# Tuning a minibinder against a DUF302 protein

The target was a DUF302 domain-containing protein from Azonexaceae, possibly just one domain of it. Its binding site combined charged and hydrophobic helical surfaces with a short tail at the end of the chain.

Target sequence: MVEAGDFRSTHEALVEAVEAEGLIVGAVIPFGRMLDRTAGALEAEMNPLVEAEIVQFCSAGLAWQMVVEDPGQIAFCPLSVAIYVTAAEPGRVTMVYRSTGGATPARIKAEALLFRLVERAAELARLRW

Starting minibinder, 93 residues: SNKYANVSPENQALIAIVEAQIEELDKPRKVVQKFFRDQLVALMKIEDDPDISDKDREAVRQARQKVLETSDVFKDYFMAKFRPLNDRIEALQ

Structure prediction before any mutation:
Amino acid sequence: MVEAGDFRSTHEALVEAVEAEGLIVGAVIPFGRMLDRTAGALEAEMNPLVEAEIVQFCSAGLAWQMVVEDPGQIAFCPLSVAIYVTAAEPGRVTMVYRSTGGATPARIKAEALLFRLVERAAELARLRW
Amino acid sequence: SNKYANVSPENQALIAIVEAQIEELDKPRKVVQKFFRDQLVALMKIEDDPDISDKDREAVRQARQKVLETSDVFKDYFMAKFRPLNDRIEALQ
């Protein structure tokens, strides 16, 4: 069983890392609860996610560069990192993001930002004992 | 609110004494925790310098790992000190 403090601490560490980059968290999507609300109507089995949130944030500079390079790159905006805990591994808090790859300069910059945010958030979370 | 309302008045008083001990232990724990967090944040800011060499970036990365490893040692120390106090409170319930 994952203690609420470990998930909460990771959420707080990620927000701290985002803000340290000069960015603002735009939304936090309570994905685990949203998925649970659909389970009865879909006759779904048990939700494998004990806790899950998607943290969205914007970088205006990256957004402008993305769209100027190719309007279709709006699909990468806003950037986000998901945080989750599974029933199968209740002691493990995981952060994951949708890769922006390396096809363009803006995608390379976004990928580097996402990687750095996750790395820094994991380290900050480890110190929240 | 009184989370110990179902506990005898005598044991509530004993729990209050143990909770005061926990609070006194928690003070230095917070100071130590803040110290390591501030060091980590300072190292991250050094890495944000666009002129940092690859060699210096790696040295800072290794310093961050040392901060985390040292913090783990202090975490174990404080958790070992908290454990008997928490056990005492549980026994009084």

All structures and outcomes here were computed rather than measured, so read every effect on binding as a prediction.

The binder faced the site with two helices, helix 1 and helix 2. Each round mutated the parent sequence, meaning the best design so far. Mutated residues always belong to the binder, and their contact partners to the target.

## Round 1

Helix 2 received lysine in place of Leu68, which had rested against target Glu123, Arg126 and Leu127, and leucine in place of Glu69, which had grazed Arg126.

Carrying these mutations, the binder was predicted to be severely impaired relative to the parent sequence. No reliable pose emerged. Putting a charge against target Leu127 was plausibly costly, although neither mutation was tested alone.

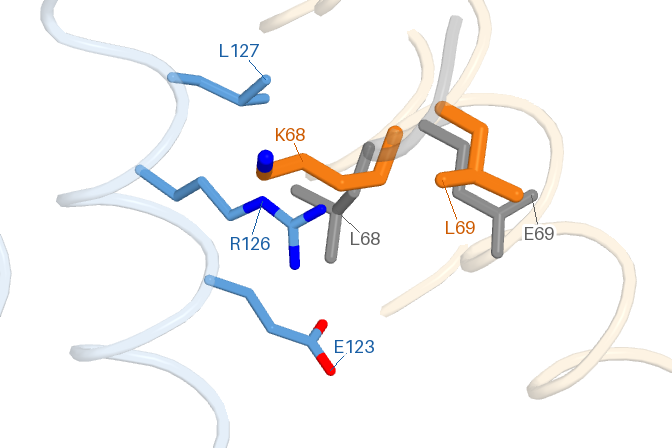
Lysine in place of Leu68 and leucine in place of Glu69, overlaid on the parent pose near target Glu123, Arg126 and Leu127 (old side chains gray, new orange, target blue). Here and below, any dashes link polar atoms that lie close in one sampled model; the text counts only contacts that most of the models share.

## Round 2

This round put proline in place of Arg29 and isoleucine in place of Phe78, both partners of target Trp129. It added valine in place of Met44, which had touched Arg120 and Leu124, and leucine in place of Gln65, which had brushed Arg126.

This variant was a far weaker predicted binder than the parent sequence and could not be placed confidently. Proline may have distorted helix 1, while the smaller side chains may have left gaps.

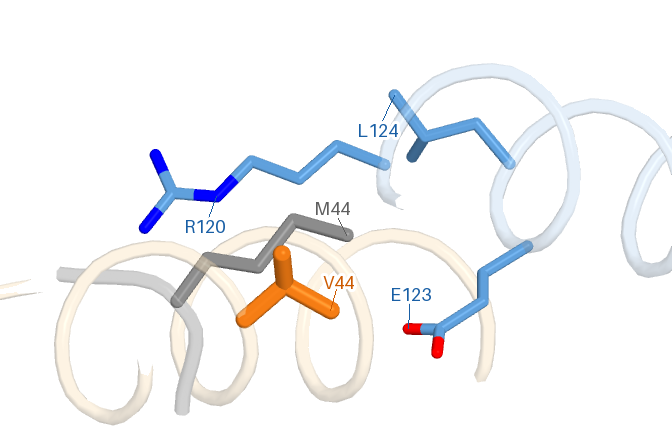
Valine in place of Met44, overlaid on the parent pose near target Arg120, Glu123 and Leu124.

## Round 3

Glutamate in place of Asp48, tyrosine in place of Arg64 and serine in place of Asp72 changed the salt-bridge partners of target Arg120, Glu123 and Arg126, respectively. Leucine in place of Lys75 changed a Trp129 contact.

Modeling suggested that the binder lost much of its affinity. Its pose was uncertain, but removing two complementary charges at once was a likely contributor.

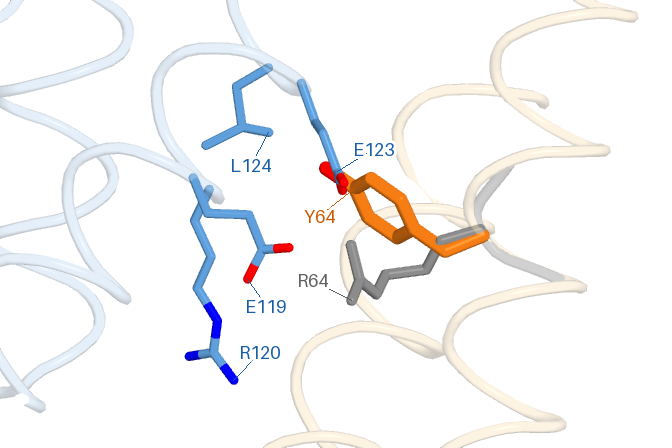
Tyrosine in place of Arg64, overlaid on the parent pose near target Arg120 and Glu123.

## Round 4

Beside target Trp129 came asparagine in place of Arg29 and arginine in place of Phe78. Glutamate went in place of both Asp48, the Arg120 partner, and Leu68, which had covered Glu123, Arg126 and Leu127.

Together these yielded a far looser predicted binder, with no dependable pose. As in round 1, charges had replaced hydrophobic contacts, probably an expensive exchange because charged groups resist leaving water.

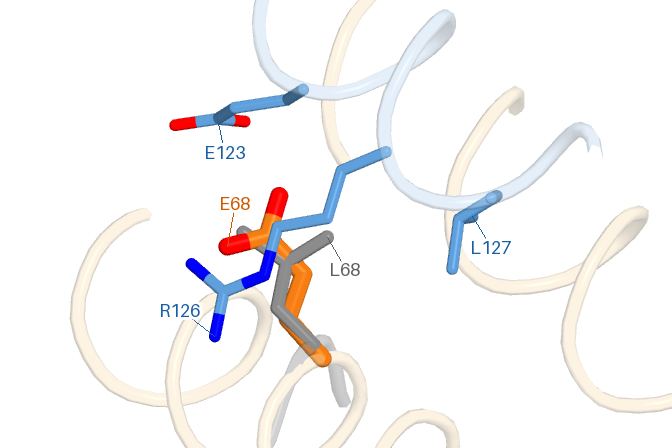
Glutamate in place of Leu68, overlaid on the parent pose near target Glu123, Arg126 and Leu127.

## Round 5

Helix 1 took arginine in place of Gln33, which had hydrogen-bonded to the backbone of target Leu127 and Trp129, and histidine in place of Arg37, which had formed a salt bridge with Glu16.

With this pair, the binder was improved in predicted binding and became the parent sequence. Arg33 lay along target Leu127, Arg128 and Trp129, hydrogen-bonding to the backbone of the last two. His37 packed against Glu16 and hydrogen-bonded to it. Arginine's reach and hydrogen-bond donors may have suited the tail, though either mutation could have driven the gain.

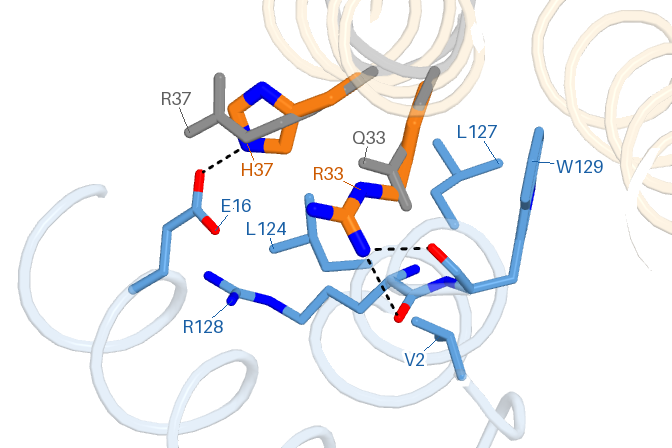
Arginine in place of Gln33 and histidine in place of Arg37, with target Glu16, Leu127, Arg128 and Trp129.

## Round 6

Next came glutamine in place of Glu47, which had skimmed target Arg120, and proline in place of Arg64, the salt-bridge partner of Glu123.

The resulting variant was a weaker predicted binder than the parent sequence. Gln47 hydrogen-bonded to Arg120, but Pro64 hardly reached Glu123. The lost bridge, and perhaps strain in helix 2, likely outweighed the new bond.

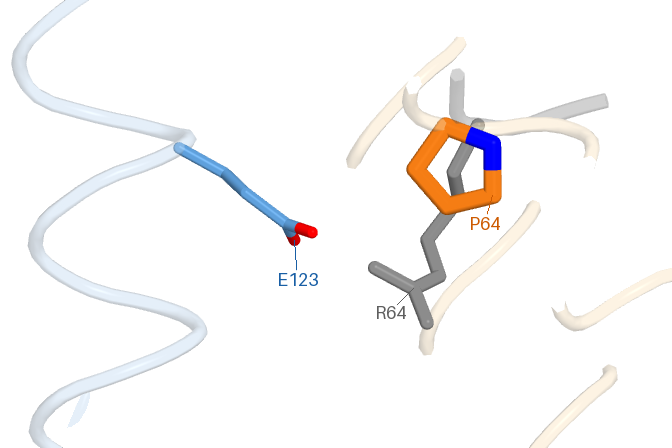
Proline in place of Arg64, with target Glu123.

## Round 7

Phenylalanine went in place of Leu40, which had sat against target Glu123, Leu124 and Leu127. Outside the interface came glycine in place of Asn6 and glutamate in place of both Ile17 and Lys55.

Modeling suggested that the binder roughly retained its affinity, and the parent sequence stayed. Phe40 covered the same residues, while binder Phe36 lost its Leu127 contact. The patch apparently had room for an aromatic ring.

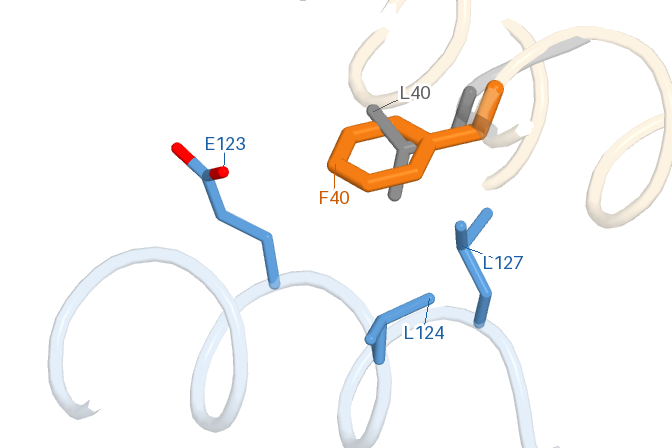
Phenylalanine in place of Leu40, with target Glu123, Leu124 and Leu127.

## Round 8

Two residues flanking target Trp129 changed, with asparagine in place of Val32 and arginine in place of Lys75.

These yielded a predicted binder about equivalent to the parent sequence and were not kept. Asn32 only brushed Trp129, but Arg75 maintained its contact and binder Phe36 gained one, possibly compensating.

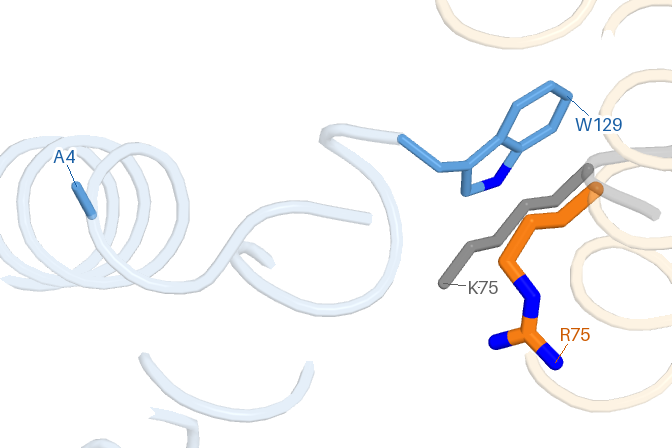
Arginine in place of Lys75, with target Ala4 and Trp129.

## Round 9

Serine went in place of Arg29, which had packed against target Trp129 and bonded to its backbone. Also bordering Trp129 were arginine in place of Lys75 and, marginally, leucine in place of Met79. Valine in place of Met44 altered an Arg120 contact.

Carrying all four, the binder was impaired in predicted binding. Arg75 and Val44 kept their partners, but Ser29 scarcely reached Trp129, Leu79 made no steady contact, and binder Asp48 lost its Arg120 bridge. Since Arg75 had been tolerated before, the shortened side chains seemed likelier causes.

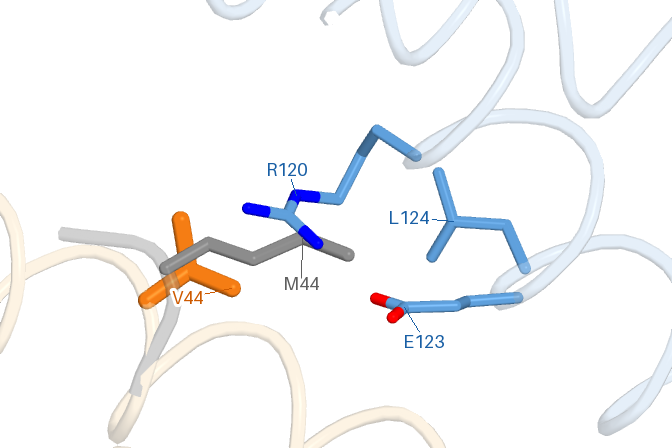
Valine in place of Met44, with target Arg120, Glu123 and Leu124.

## Round 10

Helix 1 received lysine in place of His37, the partner of target Glu16, and asparagine in place of Leu40, on the Leu124 and Leu127 patch. Helix 2 received leucine in place of Ser71, which had hydrogen-bonded to Trp129, and tyrosine in place of noncontacting Phe82.

This variant was a much weaker predicted binder than the parent sequence, without a trustworthy pose. A polar amide facing two leucines was one plausible cause.

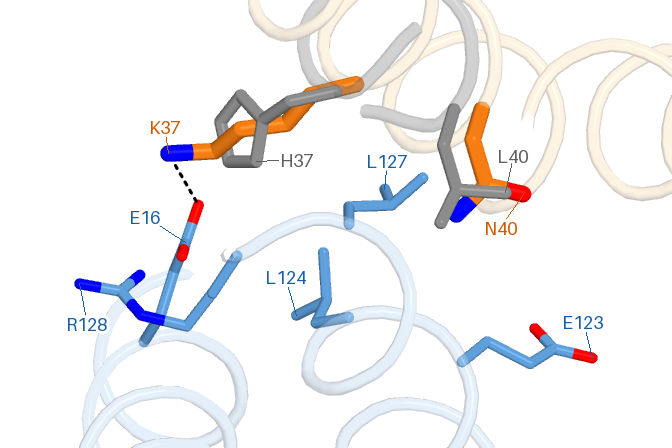
Lysine in place of His37 and asparagine in place of Leu40, with target Glu16, Leu124 and Leu127.

## Round 11

Glutamate in place of Arg29 and tyrosine in place of Val32 changed two contacts with target Trp129. They came with leucine in place of Phe36, which had touched Leu127, and glutamine in place of noncontacting Asn86.

Modeling suggested a large loss of affinity. Glu29 still lay against Trp129 but lacked the backbone hydrogen bond, Tyr32 made no steady contact, and Leu36 only grazed Leu127. Binder Arg33 also lost its packing against Arg128, suggesting a generally loosened hold on the tail.

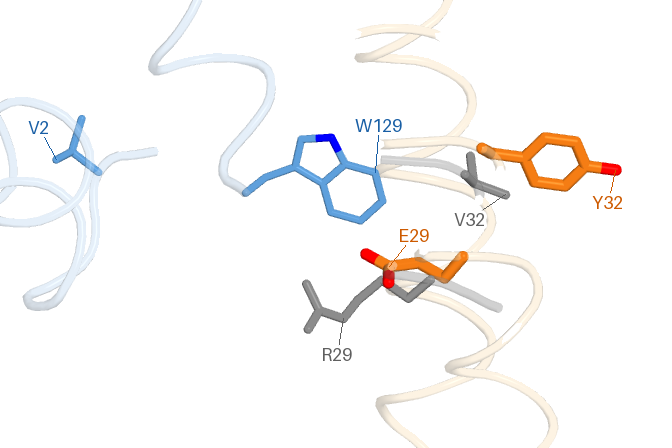
Glutamate in place of Arg29 and tyrosine in place of Val32, with target Val2 and Trp129.

## Round 12

This round put threonine in place of Leu68, which had contacted target Glu123, Arg126 and Leu127, and tryptophan in place of Asp72, the salt-bridge partner of Arg126.

The pair yielded a far looser predicted binder. Thr68 merely skimmed Leu127, Trp72 leaned on Arg126, and binder Ser71 lost its Trp129 hydrogen bond. The new ring apparently could not make up for the lost packing and charge pairing.

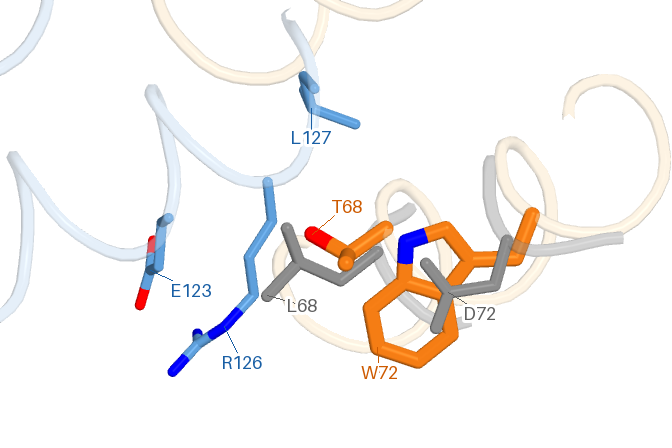
Threonine in place of Leu68 and tryptophan in place of Asp72, with target Glu123, Arg126 and Leu127.

## Round 13

Glutamate went in place of Arg33, which had run along target Leu127 through Trp129, and lysine in place of Arg64, which had paired with Glu123.

With both, the binder was impaired in predicted binding relative to the parent sequence. Lys64 kept the salt bridge, though near positively charged Arg120. Glu33 contacted only Trp129, and binder Arg29 and Ser71 lost their hydrogen bonds to that residue, making position 33 the likelier cause.

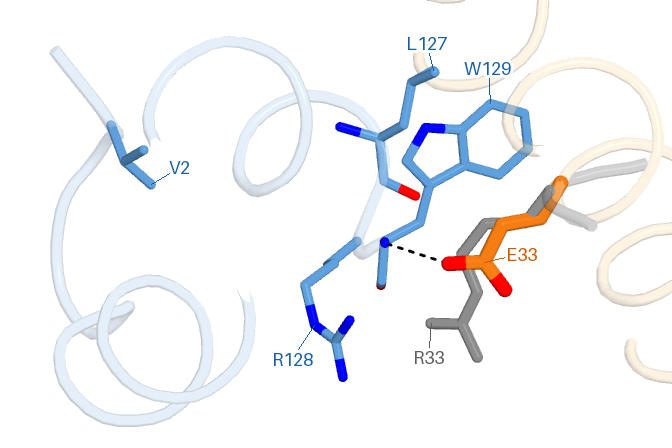
Glutamate in place of Arg33, with target Leu127, Arg128 and Trp129.

## Round 14

Helix 1 took valine in place of Arg33, along the target's tail, and arginine in place of Leu40, on its leucine patch. Tyrosine in place of Gln65 and glutamine in place of Glu69 changed two glancing Arg126 contacts.

This variant was a far weaker predicted binder, and its placement was unresolved. Valine's side chain cannot hydrogen-bond, and arginine probably suited the hydrophobic patch poorly.

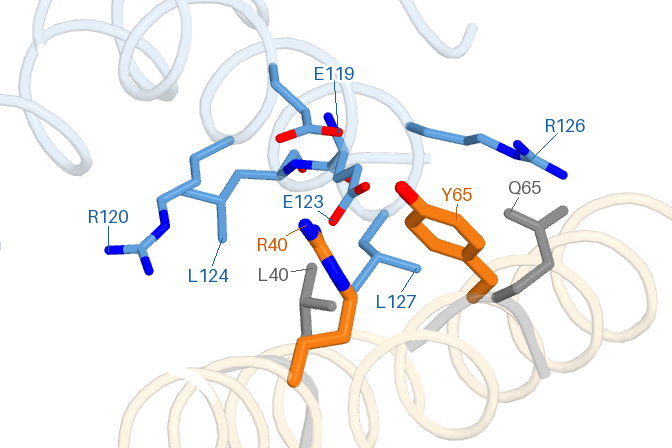
Arginine in place of Leu40 and tyrosine in place of Gln65, overlaid on the parent pose near target Leu124, Arg126 and Leu127.

## Round 15

Helix 2 received alanine in place of Ser71, which had hydrogen-bonded to target Trp129, and tyrosine in place of noncontacting Phe82.

Modeling suggested that the binder retained about the same affinity, and neither mutation was kept. Ala71 lightly touched Leu127 and Trp129, while Tyr82 made no steady contact. The serine's bond appeared dispensable, although a new bridge from binder Arg61 to target Glu119 may have compensated.

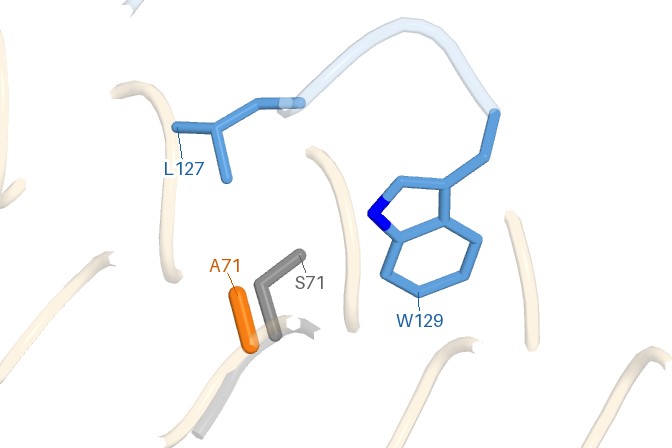
Alanine in place of Ser71, with target Leu127 and Trp129.

## Round 16

Phenylalanine in place of Leu40, on target Glu123, Leu124 and Leu127, was combined with lysine in place of Arg64, the Glu123 partner. Proline in place of Ser8, in a loop, and lysine in place of Ala59, in helix 2, changed noncontacting positions.

These yielded a tighter predicted binder, which became the parent sequence. Phe40 and Lys64 kept those partners, with Lys64 also near Arg120, and binder Glu47 gained a salt bridge to Arg120. That bridge may have helped, but it had also appeared in round 13, and Phe40 had brought no evident gain in round 7. The contacts did not fully explain the improvement.

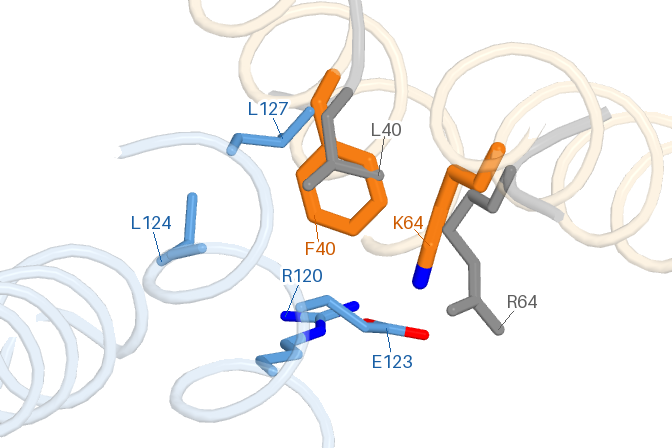
Phenylalanine in place of Leu40 and lysine in place of Arg64, with target Arg120, Glu123, Leu124 and Leu127.

## Round 17

Glutamate went in place of Asp48, which had bridged to target Arg120 while sitting near like-charged Glu21. Aspartate went in place of Glu69, which had brushed Arg126.

Carrying these mutations, the binder was impaired in predicted binding. Glu48 kept its bridge and Asp69 formed one with Arg126, but binder Met44 lost contact with Leu124. That hydrophobic packing may have mattered more than an extra ion pair.

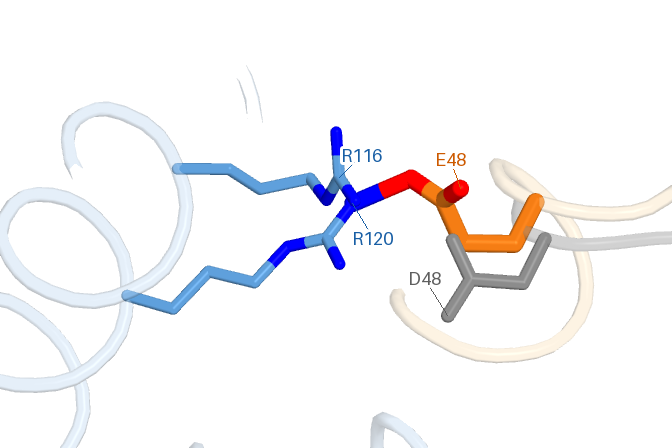
Glutamate in place of Asp48, with target Arg116 and Arg120.

## Round 18

This round put glutamate in place of Met44, which had rested on target Arg120 and Leu124, and glutamine in place of Asp72, the Arg126 partner.

The variant was a weaker predicted binder than the parent sequence. Glu44 bridged to Arg120 but left Leu124 and sat near negatively charged Glu123, while Gln72 made no steady contact. Either mutation could have accounted for the loss.

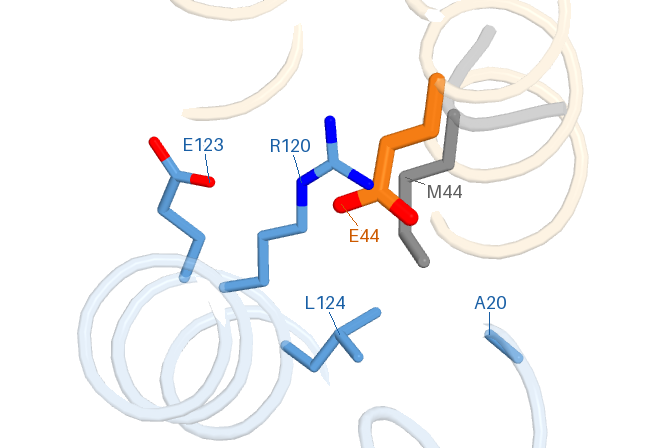
Glutamate in place of Met44, with target Arg120, Glu123 and Leu124.

## The final design and what the predictions favored

The best design came from round 16 and was predicted to bind far better than the start. It carried Arg33 and His37 from round 5, plus Pro8, Phe40, Lys59 and Lys64.

Final sequence: SNKYANVPPENQALIAIVEAQIEELDKPRKVVRKFFHDQFVALMKIEDDPDISDKDREKVRQAKQKVLETSDVFKDYFMAKFRPLNDRIEALQ

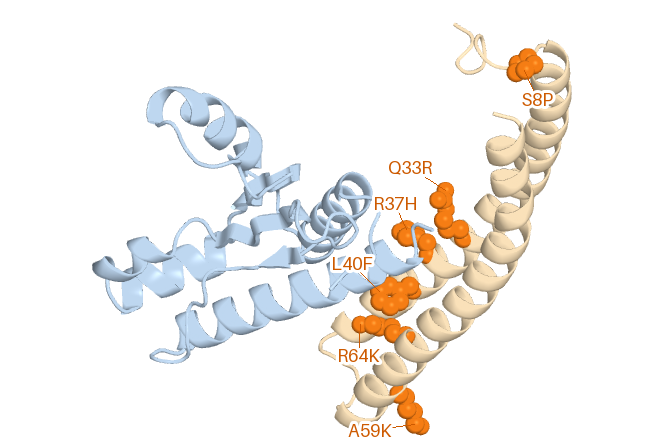
The final complex, with the target pale blue, the binder pale orange and side chains that differ from the start as orange spheres.

The predictions favored hydrophobic cover for target Leu124 and Leu127, supplied by binder Phe40 (or leucine), Met44 and Leu68. They also favored enclosing target Trp129, with binder Arg29 and Arg33 bonding to its backbone and Val32, Phe74, Lys75 and Phe78 packed around it. Binder positions 32, 71 and 75 tolerated some change, while Phe74 went untested.

Around that core, the preferred arrangement matched the target's charged groups: binder His37 bonding to Glu16, acidic Glu47 and Asp48 facing Arg120, lysine or arginine at 64 facing Glu123, and Asp72 facing Arg126.

The predictions disfavored polar or charged residues at binder positions 40 and 68, valine or glutamate at 44, short or acidic residues at 29 and 33, loss of the acid at 72, and proline within the interface helices. New salt bridges did not rescue variants that also lost hydrophobic packing. Because every round combined mutations, these preferences remained inferences from groups of changes.